The starting design is an 88-residue helical minibinder that rests its first and fourth helices against the target, a phosphopantetheine-binding protein from Streptomycetaceae. All structures and changes in binding described here are computed, and none has been checked by experiment.

Target sequence: MSSSSAEENTLRALFAEVLELEPESVGLDDDFFNLGGHSQSAIQLVVRIRSRLGVKLSVGDVFAEPTASGLATRLTRAPKASPSIRRLPRGETTT

Starting design: MSELERLKRMAIELIERHADSFSPKARKAARIAKEILKSMVENDEGPPESVINALRELIRMLKEAEGRFNSIIRKLIALLELIVILAQ

Predicted structure:
Amino acid sequence: MSSSSAEENTLRALFAEVLELEPESVGLDDDFFNLGGHSQSAIQLVVRIRSRLGVKLSVGDVFAEPTASGLATRLTRAPKASPSIRRLPRGETTT
Amino acid sequence: MSELERLKRMAIELIERHADSFSPKARKAARIAKEILKSMVENDEGPPESVINALRELIRMLKEAEGRFNSIIRKLIALLELIVILAQ
């Protein structure tokens, strides 16, 4: 049981939640858009990935890798969606 | 690169790669959409309403021309819809 396998299963569940499908009907290599995904559901998917996995993805990432397995790979390269401030004013000493 | 510019690039590449396989009506609509996307300037005001309305009409034409079974056209339609959303 690798961590990538856990992420893949989480993404399958998120596909199912967003598309209102049974979780077992979503395969690792099923294309989100072939399963019935569209523009609004892709937005919902990105929001849920950020909420559940703490990773900031764009909707473009979903189009580039529209499968649970492909997005799992993409997660290793995505910036973390953190509640912390992305940038403190370090070079801004103007005041 | 902005999200809007990334989606525009993806839509243009999809059209360039696949449009020859589309029906004549869908191919014409896709090629017009490509030219509109190429002409859109990234700025704070976004594109004119006439450009947005043109994209909406092309989306409608694509939905009518290929229907429910062409997965590549469905993906193109989704890209164009998101571009319209983000450009507003």
């Amino acid at each position: 049981m690798s961590s990538s396998s856990a992420e893949e299963n989480t993404l399958r569940a998120l596909f199912a939640e967003v598309l209102e499908l049974e979780p077992e009907s979503v395969g690792l290599d099923d294309d989100f858009f072939n399963l019935g995904g569209h523009s609004q559901s892709a937005i919902q998917l990105v929001v849920r990935i950020r909420s559940r996995l703490g990773v900031k993805l764009s909707v473009g990432d979903v189009f580039a890798e529209p499968t649970a397995s492909g997005l799992a790979t993409r997660l290793t390269r995505a910036p973390k969606a953190s509640p912390s401030i992305r940038r403190l004013p370090r070079g801004e000493t103007t005041t | 690169m902005s999200e809007l510019e990334r989606l525009k690039r993806m839509a243009i590449e999809l059209i360039e790669r696949h449009a020859d396989s589309f029906s004549p009506k869908a191919r014409k609509a896709a090629r017009i959409a490509k030219e509109i996307l190429k002409s859109m300037v990234e700025n704070d005001e976004g594109p004119p309403e006439s450009v947005i309305n043109a994209l909406r009409e092309l989306i409608r034409m694509l939905k009518e021309a290929e229907g429910r079974f062409n997965s590549i056209i469905r993906k193109l339609i989704a890209l164009l819809e998101l571009i319209v959303i983000l450009a507003q």

On binder helix 1, Glu3 and Arg6 hydrogen-bond to target Ser58. Glu3 also bonds to the backbone of target Val59 and Gly60, while Arg6 forms a salt bridge with target Asp61 and lies near the like charge of the target's Arg74. Binder Leu7 meets target Val59, and binder Met10 covers target Phe63 and Ala64.

On helix 4, binder Lys75, Ala78, Leu79 and Leu82 gather around target Phe63, with Leu82 also reaching target Ser39, Ile43 and Val59. The binder's own Arg74 hydrogen-bonds to the backbone of target Phe33, and its Glu81 to target Ser39. Each mutant changes the binder and is compared with the baseline, the best design up to that point.

In p.Arg6Tyr + p.Lys75Ala + p.Leu79Phe + p.Glu81Gly, predicted binding is much weaker. The mutant cannot be placed reliably on the target. Tyrosine cannot form the salt bridge to target Asp61, glycine has no side chain to offer target Ser39, and two residues against target Phe63 change size. Any of these could be responsible.

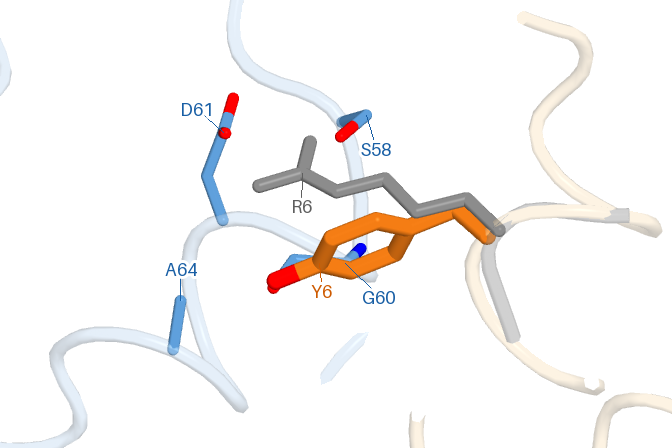
p.Arg6Tyr, laid onto the earlier design's pose, near target Ser58, Gly60, Asp61 and Ala64, with the old side chain gray, the new one orange and target residues blue. Each close-up shows one of several predicted models, with close polar atoms joined by dashes; the text counts only contacts that most of the models share.

The single change p.Leu82Gly is predicted to be very harmful. Leucine fills the space between target Ser39, Ile43, Val59 and Phe63, and without it the binding mode is uncertain. Glycine probably leaves this largely hydrophobic patch uncovered and may also loosen helix 4.

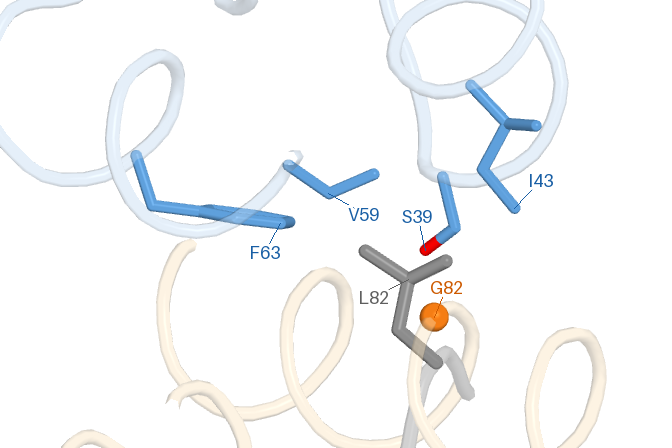
p.Leu82Gly with target Ser39, Ile43, Val59 and Phe63.

With p.Glu3His, the modelled interaction gets much weaker, and no dependable pose emerges. Glutamate bonds to target Ser58 and the backbone of Val59 and Gly60. A flexible carboxylate suits such a cluster of hydrogen-bond donors, and a mostly neutral ring probably cannot satisfy them together.

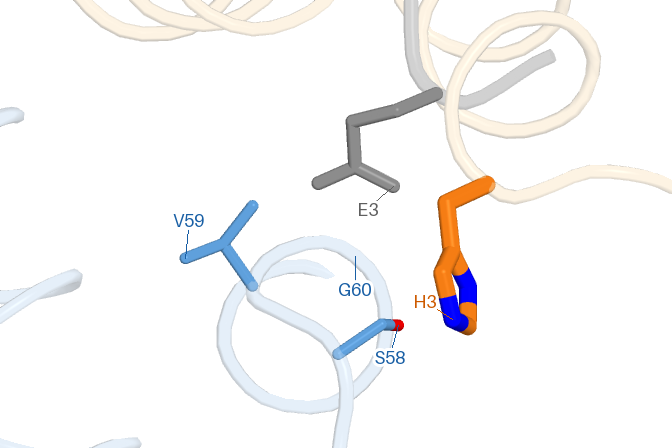
p.Glu3His with target Ser58, Val59 and Gly60.

For p.Glu13Asp + p.Leu82Ile, predicted binding is stronger, and this mutant becomes the baseline. Neither residue at binder position 13 keeps in contact with the target. Ile82 retains target Ser39, Val59 and Phe63 but loses Ile43. Isoleucine preserves the hydrophobic bulk, yet the contacts do not explain the gain, and neither change can be credited alone.

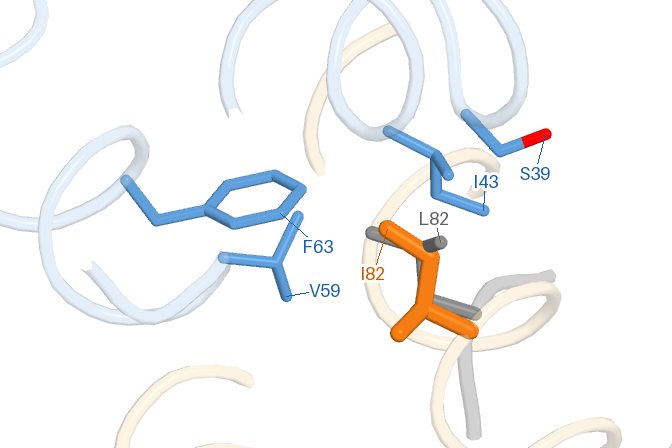
p.Leu82Ile with target Ser39, Ile43, Val59 and Phe63.

The change p.Ser71Gly is predicted to be helpful and is carried forward. In the baseline, binder Ser71 hydrogen-bonds to target Asn34, whereas glycine only grazes Phe33 and Asn34. Further along helix 4, Ile82 gains contact with target Ile43. Removing the side chain may let the helix settle better, outweighing the lost bond.

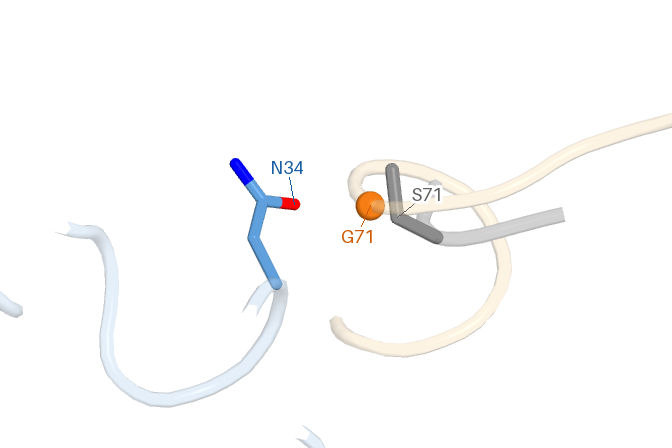
p.Ser71Gly beside target Asn34.

Predicted binding is much weaker with p.Glu3Tyr. Tyrosine keeps the bonds to the backbone of target Val59 and Gly60, but it merely leans on Ser58 instead of bonding to it and loses the nonpolar contact with Val59. A new bond from the binder's Gly71 backbone to target Asn34 does not compensate. As with histidine, a ring seems a poor substitute for the carboxylate.

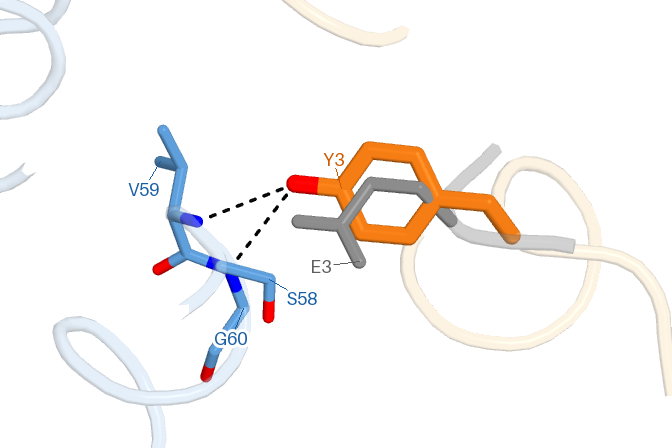
p.Glu3Tyr with target Ser58, Val59 and Gly60.

The combination p.Leu7Phe + p.Arg74Thr + p.Leu79Met + p.Glu81Ala is predicted to be very harmful, and its position on the target is unresolved. Threonine is probably too short to reach the backbone of target Phe33, and alanine lacks the carboxylate that bonds to target Ser39. The residues against target Val59 and Phe63 also change shape, so the cause cannot be singled out.

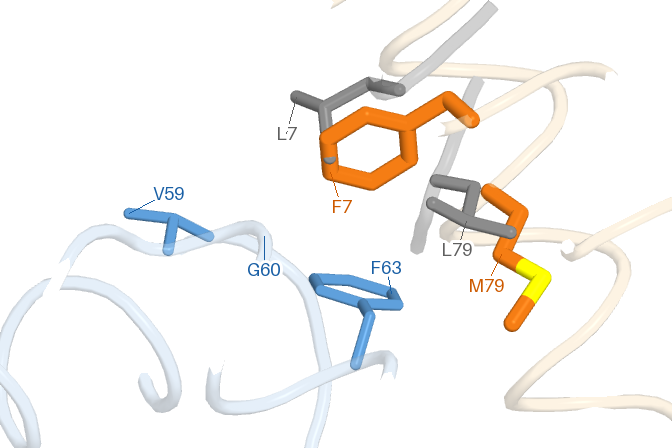
p.Leu7Phe and p.Leu79Met with target Val59, Gly60 and Phe63.

With p.Ser21Arg + p.Glu42Ala + p.Asn70Glu + p.Ile85Met, the modelled interaction gets stronger, and all four changes enter the baseline. Binder positions 21, 42 and 70 make no lasting contact with the target before or after, and Met85, like the isoleucine it replaces, only brushes target Ile43. The contacts offer no explanation, though an effect on the binder's own fold or surface charge is possible.

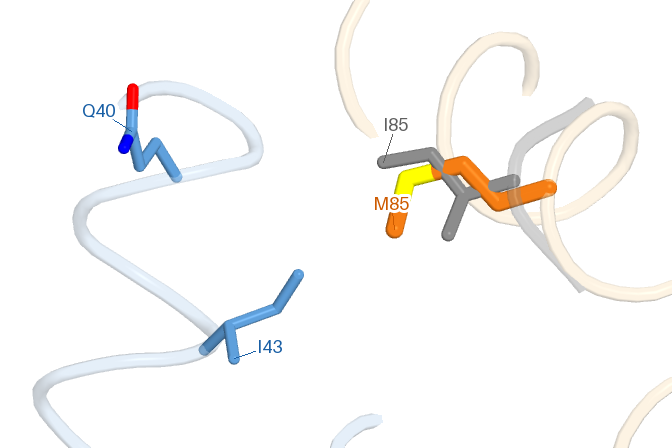
p.Ile85Met near target Gln40 and Ile43.

For p.Arg6Lys + p.Met10Glu + p.Lys75Arg + p.Ile82Leu, predicted binding is much weaker, with no trustworthy pose. Leucine serves at position 82 in the starting design, and the exchanges between lysine and arginine preserve charge, although they may disturb bonds to target Ser58 and the Phe63 backbone. Glu10 is a plausible culprit, since it puts a charge where methionine covers nonpolar target Phe63 and Ala64, but it is not tested alone.

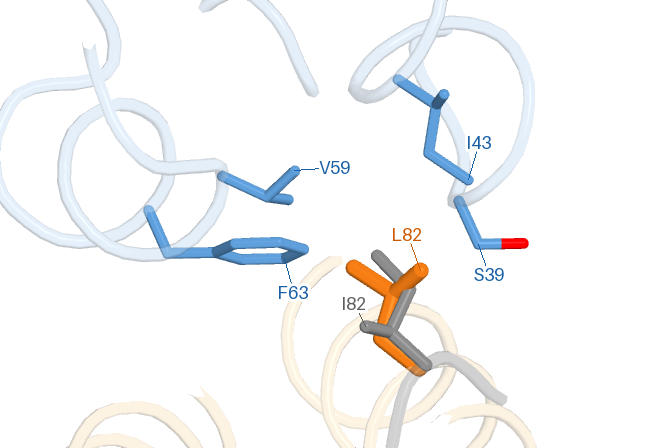
p.Ile82Leu with target Ser39, Ile43, Val59 and Phe63.

The modelled interaction gets much weaker in p.Gly71Thr + p.Ile72Phe + p.Arg74Lys + p.Ile82Ala. Binder Thr71 restores a hydrogen bond to target Asn34, while Phe72 loses the faint contact that isoleucine has there. Lys74 gives up the bond to the target Phe33 backbone and the contacts with Gly36 and Gly37. Ala82 just reaches target Ser39, leaving Ile43, Val59 and Phe63 behind. The losses at binder positions 74 and 82 probably outweigh the added bond.

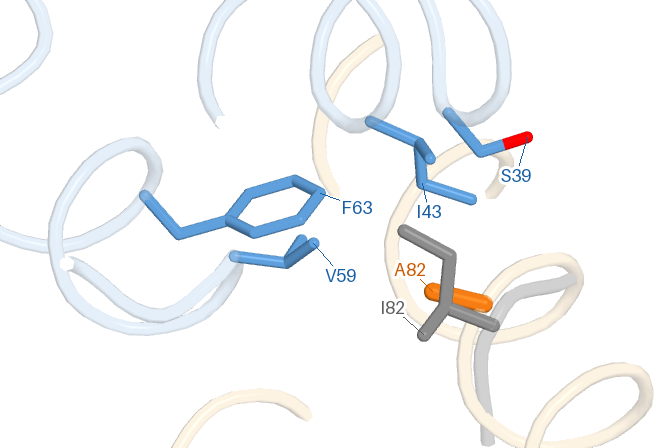
p.Ile82Ala with target Ser39, Ile43, Val59 and Phe63.

Together, p.Glu3Asp + p.Arg74Ala are predicted to be very harmful. Aspartate keeps the charge but is one carbon shorter, and it loses the bonds to target Ser58 and the Gly60 backbone. Alanine retains only a slight touch on target Phe33. Reach appears to matter, although the two changes cannot be weighed separately.

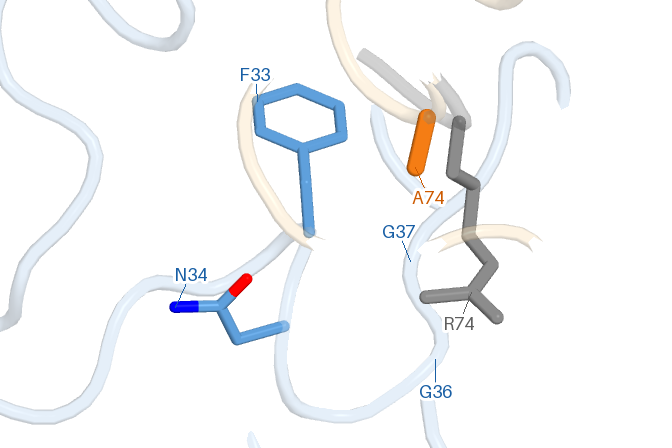
p.Arg74Ala with target Phe33, Asn34, Gly36 and Gly37.

In p.Met10Leu + p.Gly71Val + p.Ala78Leu + p.Met85Val, predicted binding is much weaker, and the model finds no convincing placement. In the baseline, binder Ala78 sits close against target His38, Ser39 and Phe63, and Gly71 skims target Phe33 and Asn34. Larger residues there may hold helix 4 away, though the changes at positions 10 and 85 could contribute.

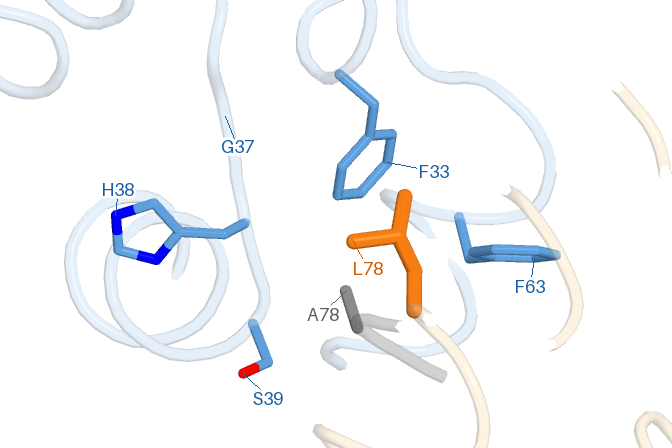
p.Ala78Leu with target Phe33, Gly37, His38, Ser39 and Phe63.

The pair p.Arg6Ser + p.Arg74Thr makes the modelled interaction much weaker. Binder Ser6 no longer engages the target, so the Asp61 salt bridge and Ser58 hydrogen bond disappear. Thr74 has only glancing contact with target Phe33 and Gly37. The unchanged binder Glu3 also loses its bonds to target Ser58 and Gly60, suggesting that Arg6 may help hold it in place.

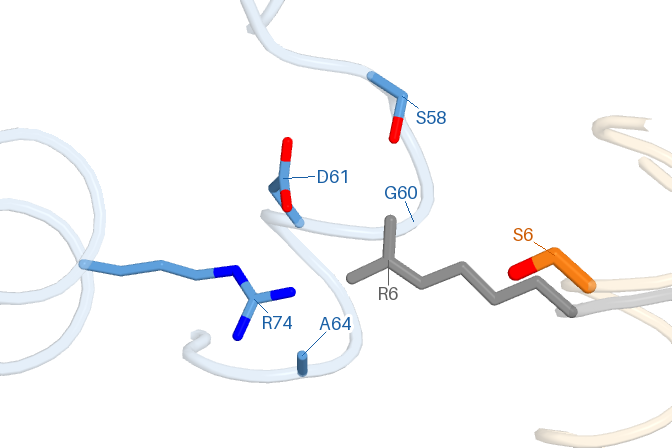
p.Arg6Ser with the target's Ser58, Gly60, Asp61, Ala64 and Arg74.

With p.Met10Phe + p.Glu81Pro, predicted binding is much weaker and the arrangement of the complex is uncertain. A rigid phenyl ring may fit target Phe63 and Ala64 less well than flexible methionine. Proline removes the side chain that bonds to target Ser39 and probably distorts helix 4 just before binder Ile82.

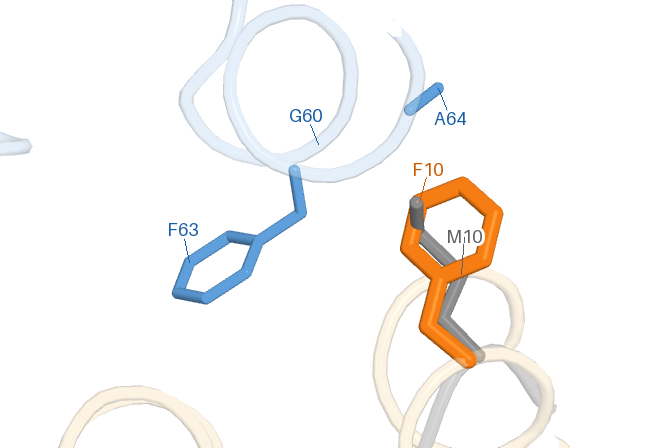
p.Met10Phe with target Gly60, Phe63 and Ala64.

The mutant p.Arg6His + p.Ala78Tyr is predicted to bind much more weakly. Binder His6 loses the salt bridge to target Asp61 and only grazes Ser58 and Gly60. Tyr78 keeps the contacts of alanine, adds target Phe33 and gains a backbone hydrogen bond with Ser39. Meanwhile, binder Glu3 and Arg74 lose their bonds to target Ser58 and Phe33, respectively. The ring may gain its contacts by displacing a neighbour.

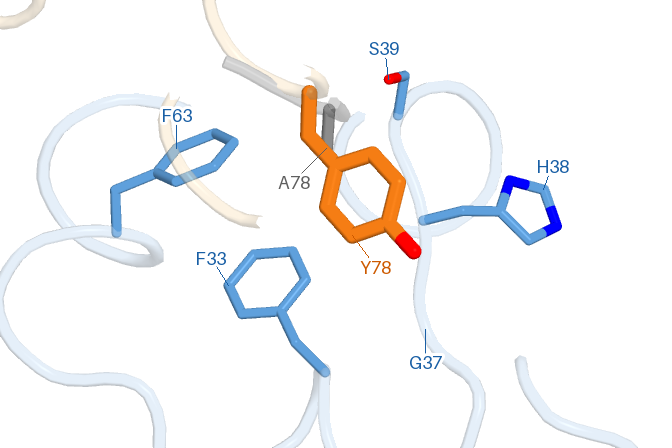
p.Ala78Tyr with target Phe33, Gly37, His38, Ser39 and Phe63.

For p.Pro47Ala + p.Leu79Ile, predicted binding is weaker. Binder position 47 lies in a loop and stays clear of the target, and Ile79 rests on target Phe63 as leucine does, so the contacts do not account for the decline. A looser loop or isoleucine's branch next to the helix backbone might be responsible.

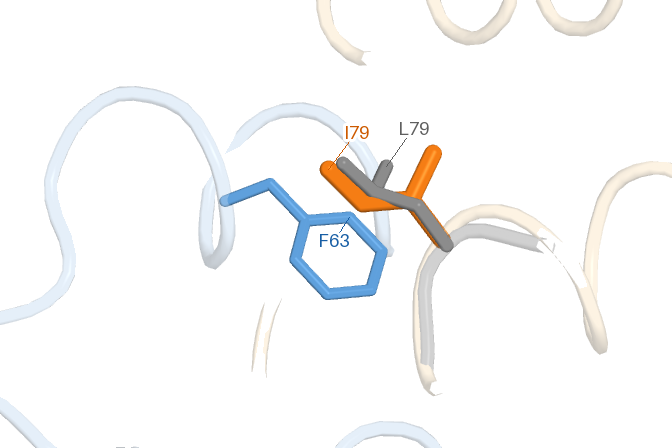
p.Leu79Ile beside target Phe63.

The set p.Met10Gln + p.Arg74Trp + p.Leu79Trp + p.Glu81Arg is predicted to be very harmful, yielding no reliable complex. It places a polar amide and a bulky indole where methionine and leucine meet target Phe63. It also replaces the arginine that bonds to target Phe33 and reverses the charge beside target Ser39. The individual effects cannot be separated.

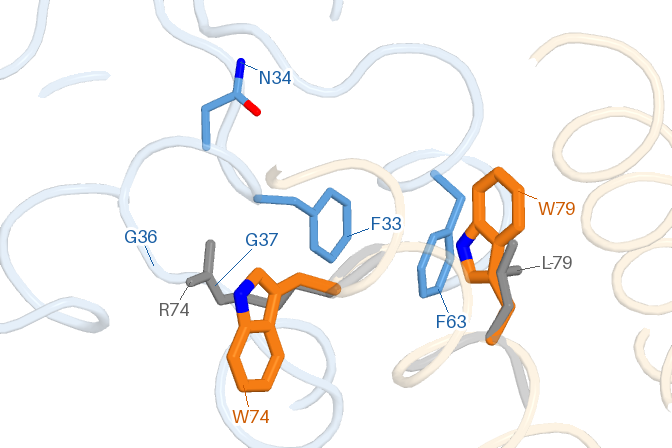
p.Arg74Trp and p.Leu79Trp, laid onto the earlier design's pose, with target Phe33, Asn34, Gly36, Gly37 and Phe63.

With p.Arg74Lys alone, the modelled interaction gets weaker. Lysine keeps the positive charge but loses the hydrogen bond to the target Phe33 backbone and the contacts with Gly36 and Gly37. Charge therefore seems insufficient. Arginine's longer reach and flat guanidinium group probably suit the exposed backbone of this glycine-containing loop.

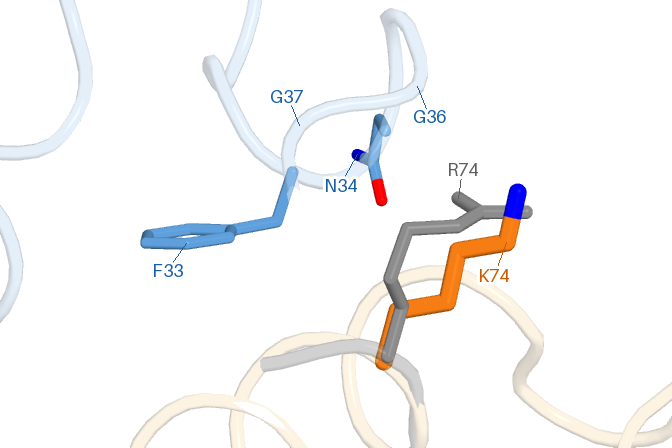
p.Arg74Lys with target Phe33, Asn34, Gly36 and Gly37.

Predicted binding is much weaker for p.Ile72His + p.Ile82His. Binder His72 loses a marginal contact with target Asn34. His82 hydrogen-bonds to target Ser39 and keeps Ile43 and Val59, but loses Phe63. Binder Arg74 also slips off target Gly36 and Gly37, and Ala78 off target Ser39. A polar ring in the hydrophobic patch may unseat helix 4, though His72 could share the blame.

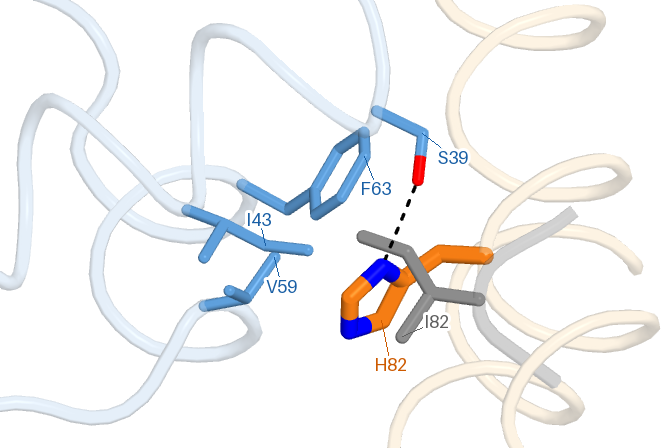
p.Ile82His with target Ser39, Ile43, Val59 and Phe63.

The best design overall is the standing baseline, which carries p.Glu13Asp + p.Ser21Arg + p.Glu42Ala + p.Asn70Glu + p.Ser71Gly + p.Leu82Ile + p.Ile85Met. Its predicted binding is much stronger than that of the starting design, and its interface is modelled with confidence.

Final design: MSELERLKRMAIDLIERHADRFSPKARKAARIAKEILKSMVANDEGPPESVINALRELIRMLKEAEGRFEGIIRKLIALLEIIVMLAQ

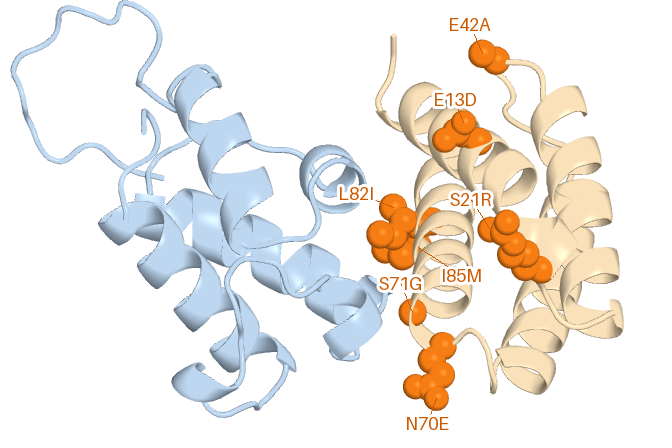
The whole final complex, with the target pale blue, the binder pale orange and side chains that differ from the start as orange spheres.

For this target, the predictions favor a hydrophobic centre around its Phe63, flanked by long polar side chains. Binder position 82 needs a sizeable aliphatic residue, such as isoleucine or leucine, to span target Ser39, Ile43, Val59 and Phe63. Binder Leu7, Met10, Lys75, Ala78 and Leu79 complete the centre, although the evidence for each comes only from combined changes.

At one edge, the predictions favor binder Glu3 for target Ser58 and the Gly60 backbone, with binder Arg6 reaching target Ser58 and Asp61. At the other, they favor binder Arg74 against the target backbone from Phe33 to Gly37, and glycine over serine at binder position 71. Binder Glu81 supplies a bond to target Ser39, though its value is never isolated.

The predictions argue against rings at binder position 3, lysine at 74 and removal of the side chain at 82. Less directly, they discourage shortening the polar anchors, adding bulk at 78, placing polar groups against target Phe63 and putting proline within helix 4. An extra hydrogen bond or contact is not in itself a sign of stronger predicted binding, especially when established ones are lost.